# Minibinder variants against a TorD family chaperone

The target was a molecular chaperone TorD family protein from Armatimonadota.

Target sequence: MQSTESNVRQEPSSGKILGINPDAKGSRKSRPRRKGRNLSPERQASLALARSRMYLLLSLGFRYPSEETFECLKIECEAVREAIRKGFLPAATADGSLQEEVERLAAFLEDLDFPKFEAEYLRVFTHVITSDCHPCETAYTATHLFQQANKLSDLNGFYRAFGVTPGTERPDHISVEAEFMAYLAQKEARAASTGRPRRASAMYRTQVAFLETHLGPWVRVFAKFVAIKAPSGPHHCLANLVSRFFPWEFAEQGARVHEISGPPKPLPLMQQKEMETEDDECPVFELACSRQGVLGTHADTFGLGGDD

Starting binder sequence: MSDENKKPAFGSVYYVDLGPTPADQVFDMVDRGLVEREALAILLAVVRELVREIAAEDLEERDR

This is the structural model for those sequences.
């Protein structure tokens, strides 16, 4: 069928398609496109679990530490080293070596005792009135209280949909957002390893949505300011891991993240209230590595290959 | 319930709901043949509904 002189113009071609292609569904709905599209279920699960360990490491590294979480930090650091050694995380990205930084972090964690690690945390994060490296998303991404409230509510919507809520930290604290990503990655791994590939794909796309909407836009600029504030030591290593891991992560997951570049500007009332209201004594989820040390990791409780 | 409902959640979060979560319900539909693209859209709609519920709860607590 010739296009009836229709390309010849404006013949009111009867079947004339007016520049509309019914199969041109490449509309604005960008689909997440993970690299490595021919993943076996076992490889998908292993890769998701390795990413989960990196997110747990970052969550533990940037949260206010306890003796228990400090020991868990060492365990997750070792888990990330093992994931790199097994090829489930890259030893290096275009932004630098992950392997070198995690080895340096491990060395710091072996040499520090908990009081020194806690003192370093306080020096970097909680003694800063000017918010040099504020650990919360909305300090970077919201310029008005309305925007802040909307972002916090959206975060809590994600958490409530998955049956969780922040413990003692704000919903937008780096440790909460990173831990939620670890949780989603574990659910992806369990779905993949239990023969539910559609569920695993939906869990993957949920991770992309969370990266694009919440964690991705600010996490690298946060790390940049942490590295400036802590020019050496364990938090410097953690900041380098963020800076090197996330560009690779966005590309690997097919996440389209619009990163901000400015310094944090926390809203004054939020900063003041943040310090005084977190004594609720809410039960804090003990990390699987610590609470289940003799029994296994968090992945063993329900993210296990599902076939045990 | 499964073991995931016995403890507070992660170190920075904890479980609020001991029953099946809204996300679990969406993903159970995925297991029954709902395509995963539709599942994400449904989940995000559920998130938006929960956001409205949270905002209503916050207004009640603030007494205004």
């Amino acid at each position: 069928m010739q296009s009836t002189e229709s390309n010849v113009r404006q013949e009111p071609s009867s079947g004339k398609i007016l520049g509309i292609n019914p199969d041109a569904k490449g509309s604005r709905k960008s689909r997440p496109r993970r690299k490595g599209r021919n993943l076996s279920p076992e490889r998908q699960a292993s890769l998701a679990l390795a990413r989960s360990r990196m997110y747990l490491l970052l969550s533990l590294g940037f949260r206010y530490p306890s003796e228990e979480t400090f020991e868990c930090l060492k365990i997750e650091c070792e888990a990330v080293r093992e994931a790199i050694r097994k090829g489930f995380l890259p030893a290096a990205t275009a932004d630098g070596s992950l392997q070198e930084e995690v080895e340096r972090l491990a060395a710091f964690l072996e040499d520090l005792d908990f009081p020194k690690f806690e003192a370093e945390y306080l020096r970097v994060f909680t003694h800063v009135i000017t918010s040099d490296c504020h650990p919360c998303e909305t300090a970077y991404t919201a310029t008005h209280l309305f925007q802040q409230a909307n972002k916090l509510s959206d975060l809590n919507g994600f958490y409530r949909a998955f049956g969780v809520t922040p413990g003692t930290e704000r919903p937008d604290h780096i440790s909460v957002e990173a831990e939620f990503m670890a949780y989603l990655a574990q659910k992806e791994a369990r779905a993949a390893s239990t023969g539910r590939p559609r569920r695993a794909s939906a869990m993957y796309r949920t991770q992309v949505a969370f990266l694009e909407t919440h964690l991705g836009p600010w996490v690298r600029v946060f790390a940049k300011f942490v590295a400036i504030k802590a020019p050496s030591g364990p938090h410097h290593c953690l900041a380098n891991l963020v800076s090197r891991f996330f560009p690779w992560e966005f590309a690997e997951q097919g996440a389209r993240v619009h990163e901000i570049s400015g310094p944090p500007k926390p809203l004054p009332l939020m900063q003041q209230k943040e310090m005084e209201t977190e004594d609720d004594e809410c039960p804090v989820f003990e990390l699987a590595c610590s609470r289940q040390g003799v029994l296994g990791t968090h992945a063993d409780t329900f993210g296990l290959g599902g076939d045990d | 319930m499964s073991d995931e409902n016995k403890k507070p959640a992660f170190g920075s979060v904890y479980y609020v709901d001991l029953g099946p979560t809204p996300a679990d319900q969406v993903f159970d539909m995925v297991d029954r043949g709902l395509v995963e693209r539709e599942a994400l859209a449904i989940l995000l709609a559920v998130v938006r509904e929960l956001v409205r519920e949270i905002a209503a709860e916050d207004l009640e607590e603030r007494d205004r």

All structures and binding effects described here were predicted by computation, and none was measured experimentally.

## p.Val13Leu and p.Tyr15Ile

Replacing two binder strand residues, p.Val13Leu and p.Tyr15Ile, gave a large predicted gain over the starting design. Val13 had rested against target Val164, Thr165, Val176 and Glu179. The longer leucine also reached target Tyr159, Pro166 and Phe180, and its backbone hydrogen-bonded to Glu179. Ile15 only grazed target Val164 and Tyr183, where the tyrosine had packed. The binder shifted, and its Ser12 side chain lost a hydrogen bond to target Glu179.

Better filling of a largely hydrophobic pocket was a plausible cause, although neither replacement was tested alone. This mutant became the current lead.

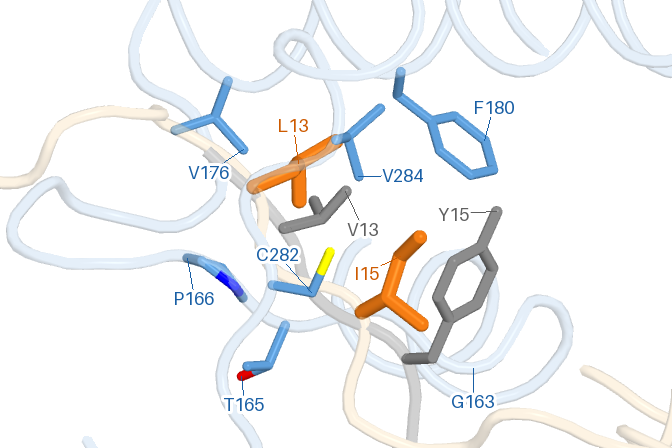
The p.Val13Leu and p.Tyr15Ile sites, with old side chains gray, new ones orange and target residues, including Pro166, Val176 and Phe180, blue. These views use one predicted model apiece and draw its polar contacts as dashes; only those that persist from model to model count as bonds in the text.

## p.Ala45Tyr

The p.Ala45Tyr mutant was predicted to bind far worse than the current lead and was dropped. Ala45, in the binder's second helix, had made no consistent target contact, yet with tyrosine the binder could not be placed reliably. The contacts did not explain this loss.

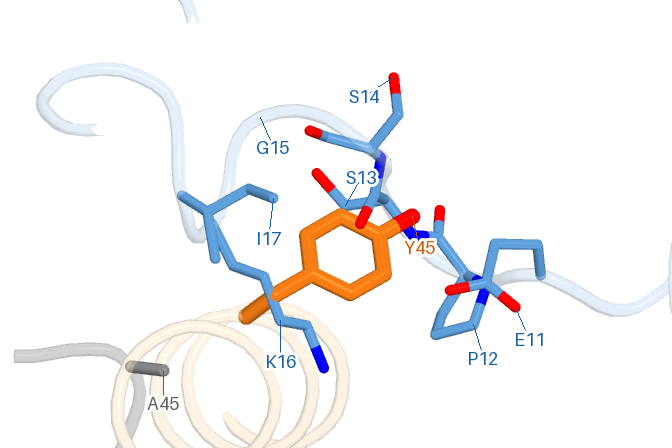
The p.Ala45Tyr mutant overlaid on the earlier pose, beside target residues Glu11 through Ile17.

## p.Ala39Ile

Predicted affinity fell sharply with p.Ala39Ile, so the current lead stood. This second-helix position went from brushing target Ala202 to sitting firmly against it. The binder moved, gaining contacts with target Ile20, Lys25 and Gly163, but its Leu13 lost packing with target Pro166, as did its Asp31 with target Arg199. The bulkier side chain may have wedged the binder away from more useful contacts.

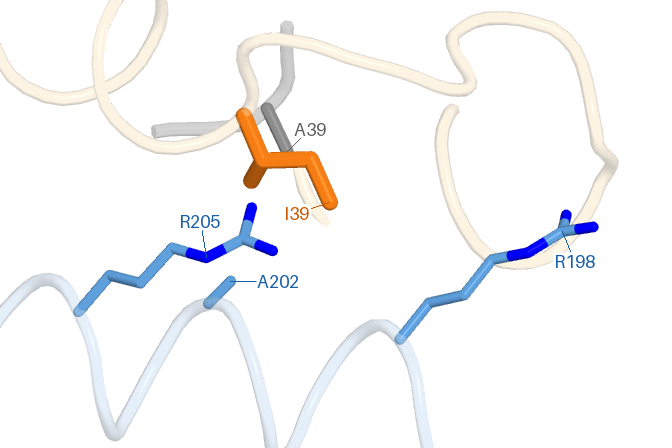
The p.Ala39Ile site near target Arg198, Ala202 and Arg205, with the old binder overlaid on the new pose.

## p.Leu44Phe and p.Glu61Arg

Together, p.Leu44Phe and p.Glu61Arg produced a predicted loss, and neither was kept. In the second helix, Phe44 retained leucine's contact with target Phe158 and added Ala209. Arg61 gave up glutamate's salt bridge to target Lys273, and in the shifted complex binder Leu13 lost target Pro166. Either the charge reversal or the larger ring could have been responsible.

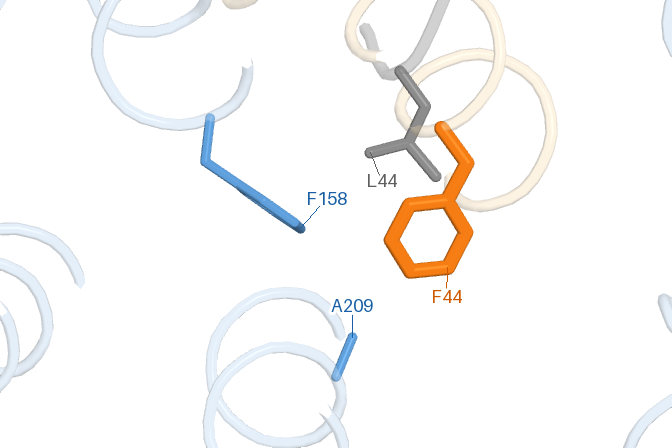
The p.Leu44Phe replacement with target Phe158 and Ala209.

## p.Thr21Arg

The loop replacement p.Thr21Arg caused a large predicted loss and was set aside. Threonine had hydrogen-bonded to the backbone of target Ala161 and touched Phe162. Arginine lay against target Phe162 and Gly163 without that bond, while binder Asp17 lost its backbone hydrogen bond to Gly163. A short hydroxyl-bearing side chain apparently helped hold this loop against the target backbone.

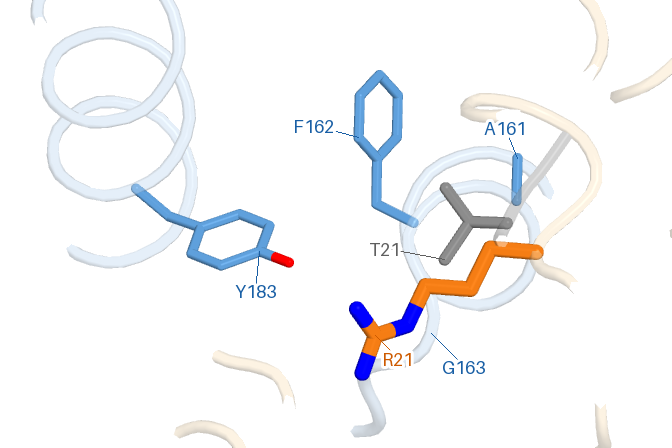
The p.Thr21Arg replacement beside target Ala161, Phe162 and Gly163.

## p.Asp31Glu

With p.Asp31Glu, the binder was predicted to bind far worse, and aspartate stayed. Asp31, in the first helix, had lain against target Arg196 and Arg199, forming a salt bridge with the latter. Glutamate preserved the charge but yielded no dependable model of the complex. Its extra methylene may have spoiled the geometry of the charge pair.

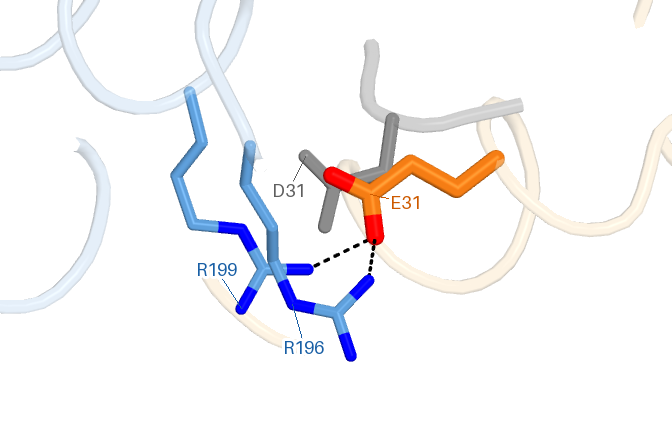
The p.Asp31Glu replacement with target Arg196 and Arg199.

## p.Leu13Pro

Predicted affinity dropped steeply with p.Leu13Pro, leaving the current lead unchanged. Leucine had filled the pocket around target Val176 and Phe180 and made a backbone hydrogen bond to Glu179. The mutant's position on the target was uncertain. Proline lacks an amide hydrogen, suits strands poorly and has less reach, so it probably compromised both roles.

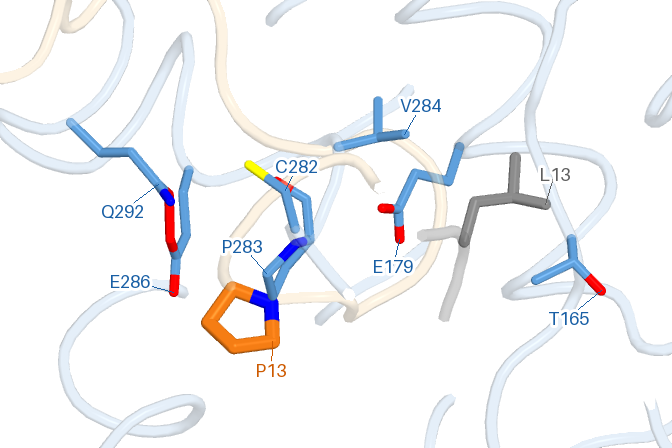
The p.Leu13Pro mutant overlaid on the earlier pose, with target residues including Thr165 and Glu179.

## p.Ala9Leu

The p.Ala9Leu mutant was predicted to bind better and became the current lead. Ala9, in the loop before the binder's strand, had no lasting target contact. Leucine reached target Tyr183 as the binder adjusted its position, and covering that aromatic surface with a nonpolar side chain likely supplied the gain.

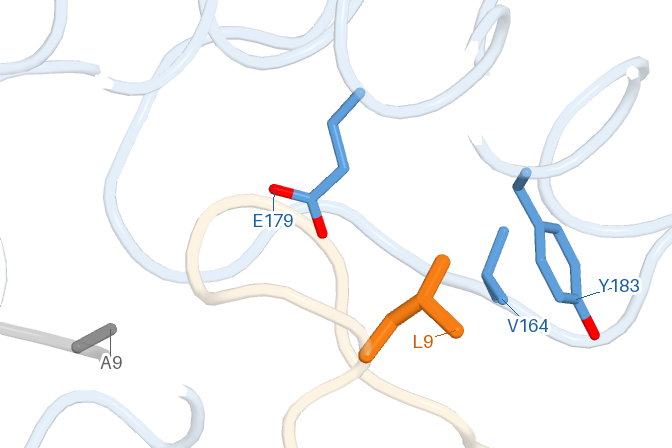
The p.Ala9Leu site near target Val164, Glu179 and Tyr183, with the old binder overlaid on the new pose.

## p.Pro22Leu

A large predicted loss followed p.Pro22Leu, which was discarded. Pro22 had sat against target Ala161 at the start of the binder's first helix, whereas the mutant had no reliable bound arrangement. Proline often favors a helix's first turn, and its rigidity may have positioned the neighboring hydrogen bonds to the target.

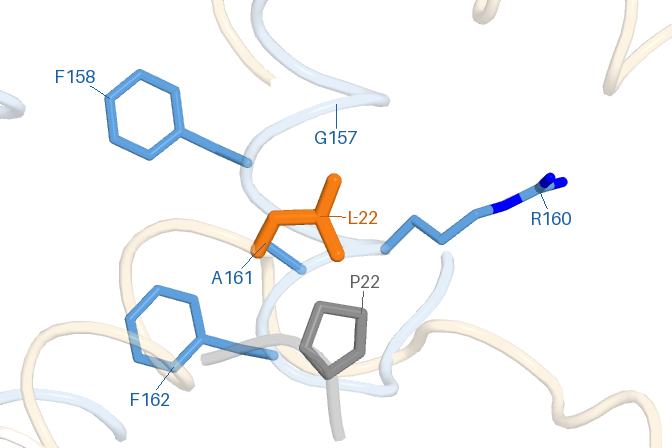
The p.Pro22Leu mutant overlaid on the earlier pose, near target Arg160, Ala161 and Phe162.

## p.Leu13Lys and p.Val47Gln

The mutant carrying p.Leu13Lys and p.Val47Gln was predicted to bind far worse and was not retained. Leu13 had occupied its hydrophobic pocket, and second-helix Val47 had covered target Gly157 and Phe158. The new complex was too uncertain for contacts to be assigned. Burying charged or polar groups costs them their interactions with water, which could have penalized either replacement.

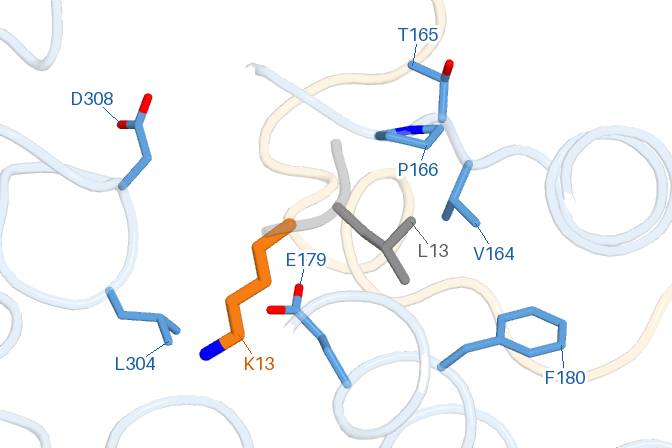
The p.Leu13Lys replacement overlaid on the earlier pose, near target Val164, Pro166, Glu179 and Phe180.

## p.Leu59Gln

Predicted affinity was essentially unchanged by p.Leu59Gln, and the current lead remained. Neither side chain, late in the second helix, engaged the target consistently, which probably explained why added polarity was tolerated.

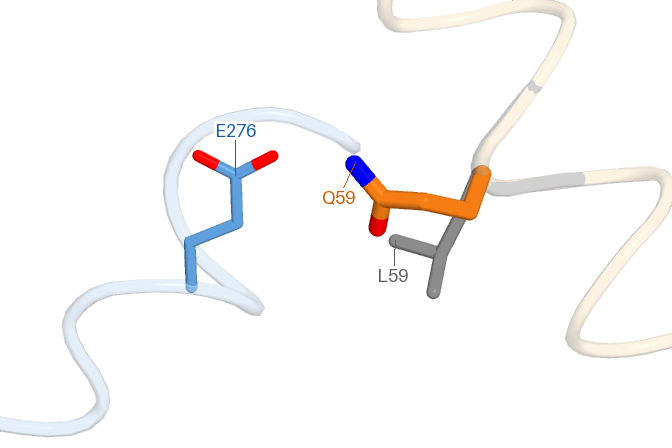
The p.Leu59Gln site and target Glu276, with the old binder overlaid on the new pose.

## p.Ser12Tyr and p.Ala23Phe

Combining p.Ser12Tyr with p.Ala23Phe brought a large predicted loss, and both were dropped. Binder loop residue Ser12 had hydrogen-bonded to target Arg63 and Ser175 through its side chain, and to Gly167 and Glu179 through its backbone. First-helix Ala23 had shared a backbone hydrogen bond with target Ala161 and touched Phe162. No trustworthy placement emerged for the mutant. Either closely fitted site may have lacked room for a ring.

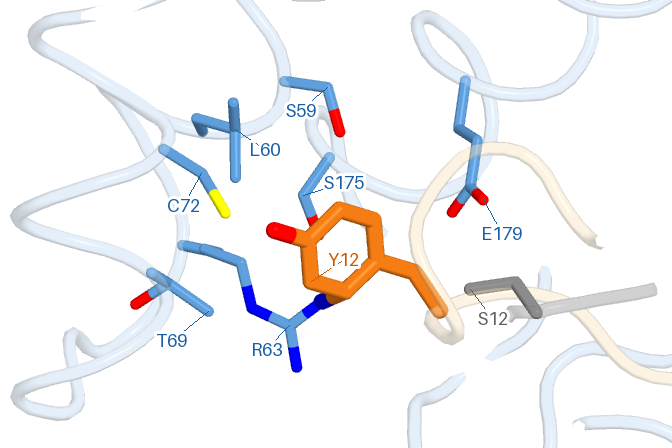
The p.Ser12Tyr replacement among target residues including Arg63, Ser175 and Glu179.

## p.Val51Ala

Predicted affinity rose with p.Val51Ala, and this mutant became the current lead. Both valine and alanine met target Ser153 from the second helix, so the contacts alone did not explain the gain. The binder did shift, and a smaller side chain may have let the helix settle more comfortably.

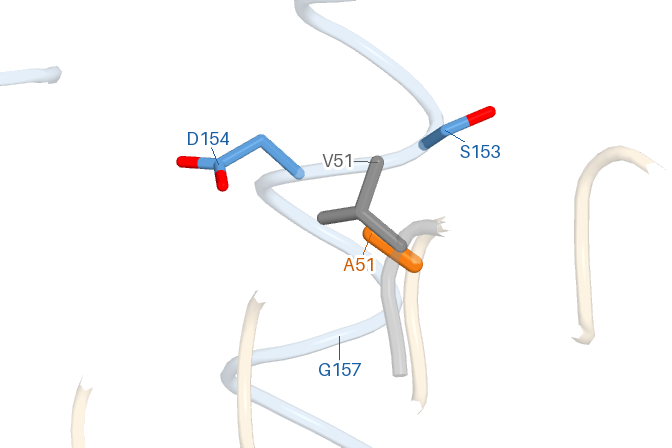
The p.Val51Ala site near target Ser153, Asp154 and Gly157, with the old binder overlaid on the new pose.

## p.Gly19Ser and p.Leu50Asn

The mutant with p.Gly19Ser and p.Leu50Asn was predicted to bind worse and was not carried forward. Loop position 19 had no persistent target contact in either form. Second-helix Leu50 had rested on target Arg160 and Ala161. Asparagine kept the former, lost the latter and hydrogen-bonded to the backbone of target Gly157.

Elsewhere, binder Asp31 and Glu53 gained salt bridges to target Arg196 and Arg160, respectively. Binder Asp24 lost its bridge to target Arg199, and binder Asp17 lost its hold on target Gly163. Reduced nonpolar packing or an altered loop may have outweighed the new polar contacts.

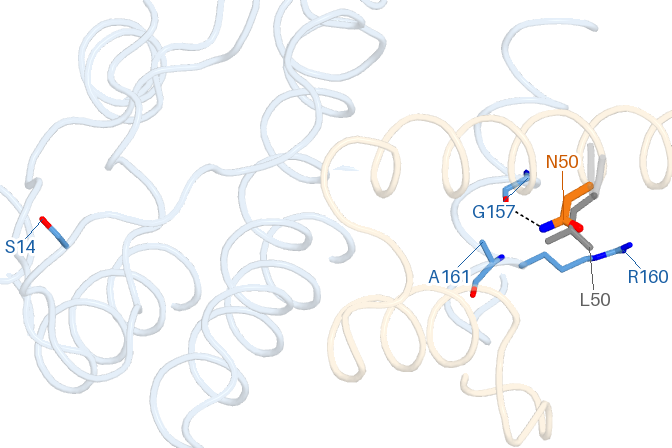
The p.Leu50Asn replacement with target Gly157, Arg160 and Ala161.

## p.Gln25Arg and p.Ile54Val

The pair p.Gln25Arg and p.Ile54Val left predicted binding about the same, so neither was adopted. First-helix position 25 had no regular target partner before or after. In the second helix, valine preserved isoleucine's contacts with target Asn156 and Arg160, suggesting that the extra carbon mattered little.

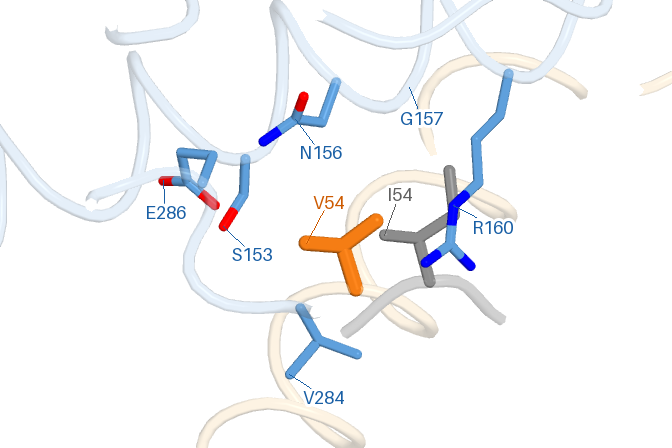
The p.Ile54Val replacement near target Ser153, Asn156 and Arg160.

## p.Ala41Arg and p.Val46Ile

No appreciable predicted change came from p.Ala41Arg with p.Val46Ile, and the current lead was retained. Neither second-helix position had made sustained target contact, and Ile46 still made none. Arg41 hydrogen-bonded to the backbone of target Asn21 and touched target Pro22, but these contacts outside the main site brought the pair no evident benefit.

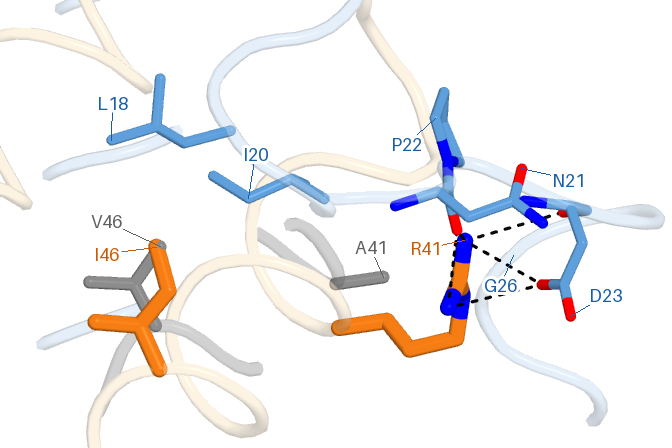
The p.Ala41Arg and p.Val46Ile replacements near target Ile20, Asn21 and Pro22.

## The design with p.Ala9Leu, p.Val13Leu, p.Tyr15Ile and p.Val51Ala

The best design overall carried these four replacements. Its interface was modelled with confidence, and it was predicted to bind far better than the start.

Final binder sequence: MSDENKKPLFGSLYIVDLGPTPADQVFDMVDRGLVEREALAILLAVVRELAREIAAEDLEERDR

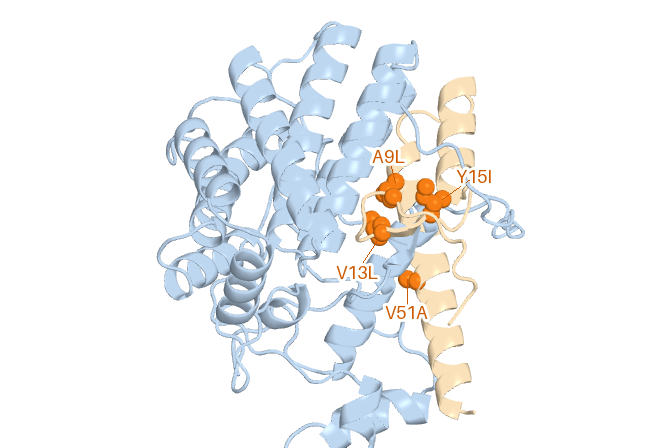
The final complex, with the target pale blue, the binder pale orange and side chains differing from the start as orange spheres.

## What the predictions favored

In the binder's strand and preceding loop, the predictions favored leucine at position 13, alongside Ile15, for the pocket around target Val176 and Phe180, and leucine at position 9 against target Tyr183. Backbone hydrogen bonds tied this segment to target Gly163, Thr165, Gly167 and Glu179.

Along the helices, the best model placed nonpolar Phe27, Leu43, Leu44, Val47 and Leu50 over the target surface around Phe158, Ala161 and Phe162, with a small alanine preferred at position 51. Binder Asp24, Asp28 and Asp31 supplied negative charge around target Arg199, and at position 31 the shorter acid was strongly preferred.

The predictions also favored keeping binder Thr21 and Pro22, and avoiding bulk at positions 39 and 45 or proline at 13. Paired replacements argued more tentatively against rings at 12, 23 and 44, polar or charged groups at 13, 47 and 50, and charge reversal at 61. Extra contacts gave no predicted advantage when they came with a loosening of the binder's hold on target Gly163 or Pro166.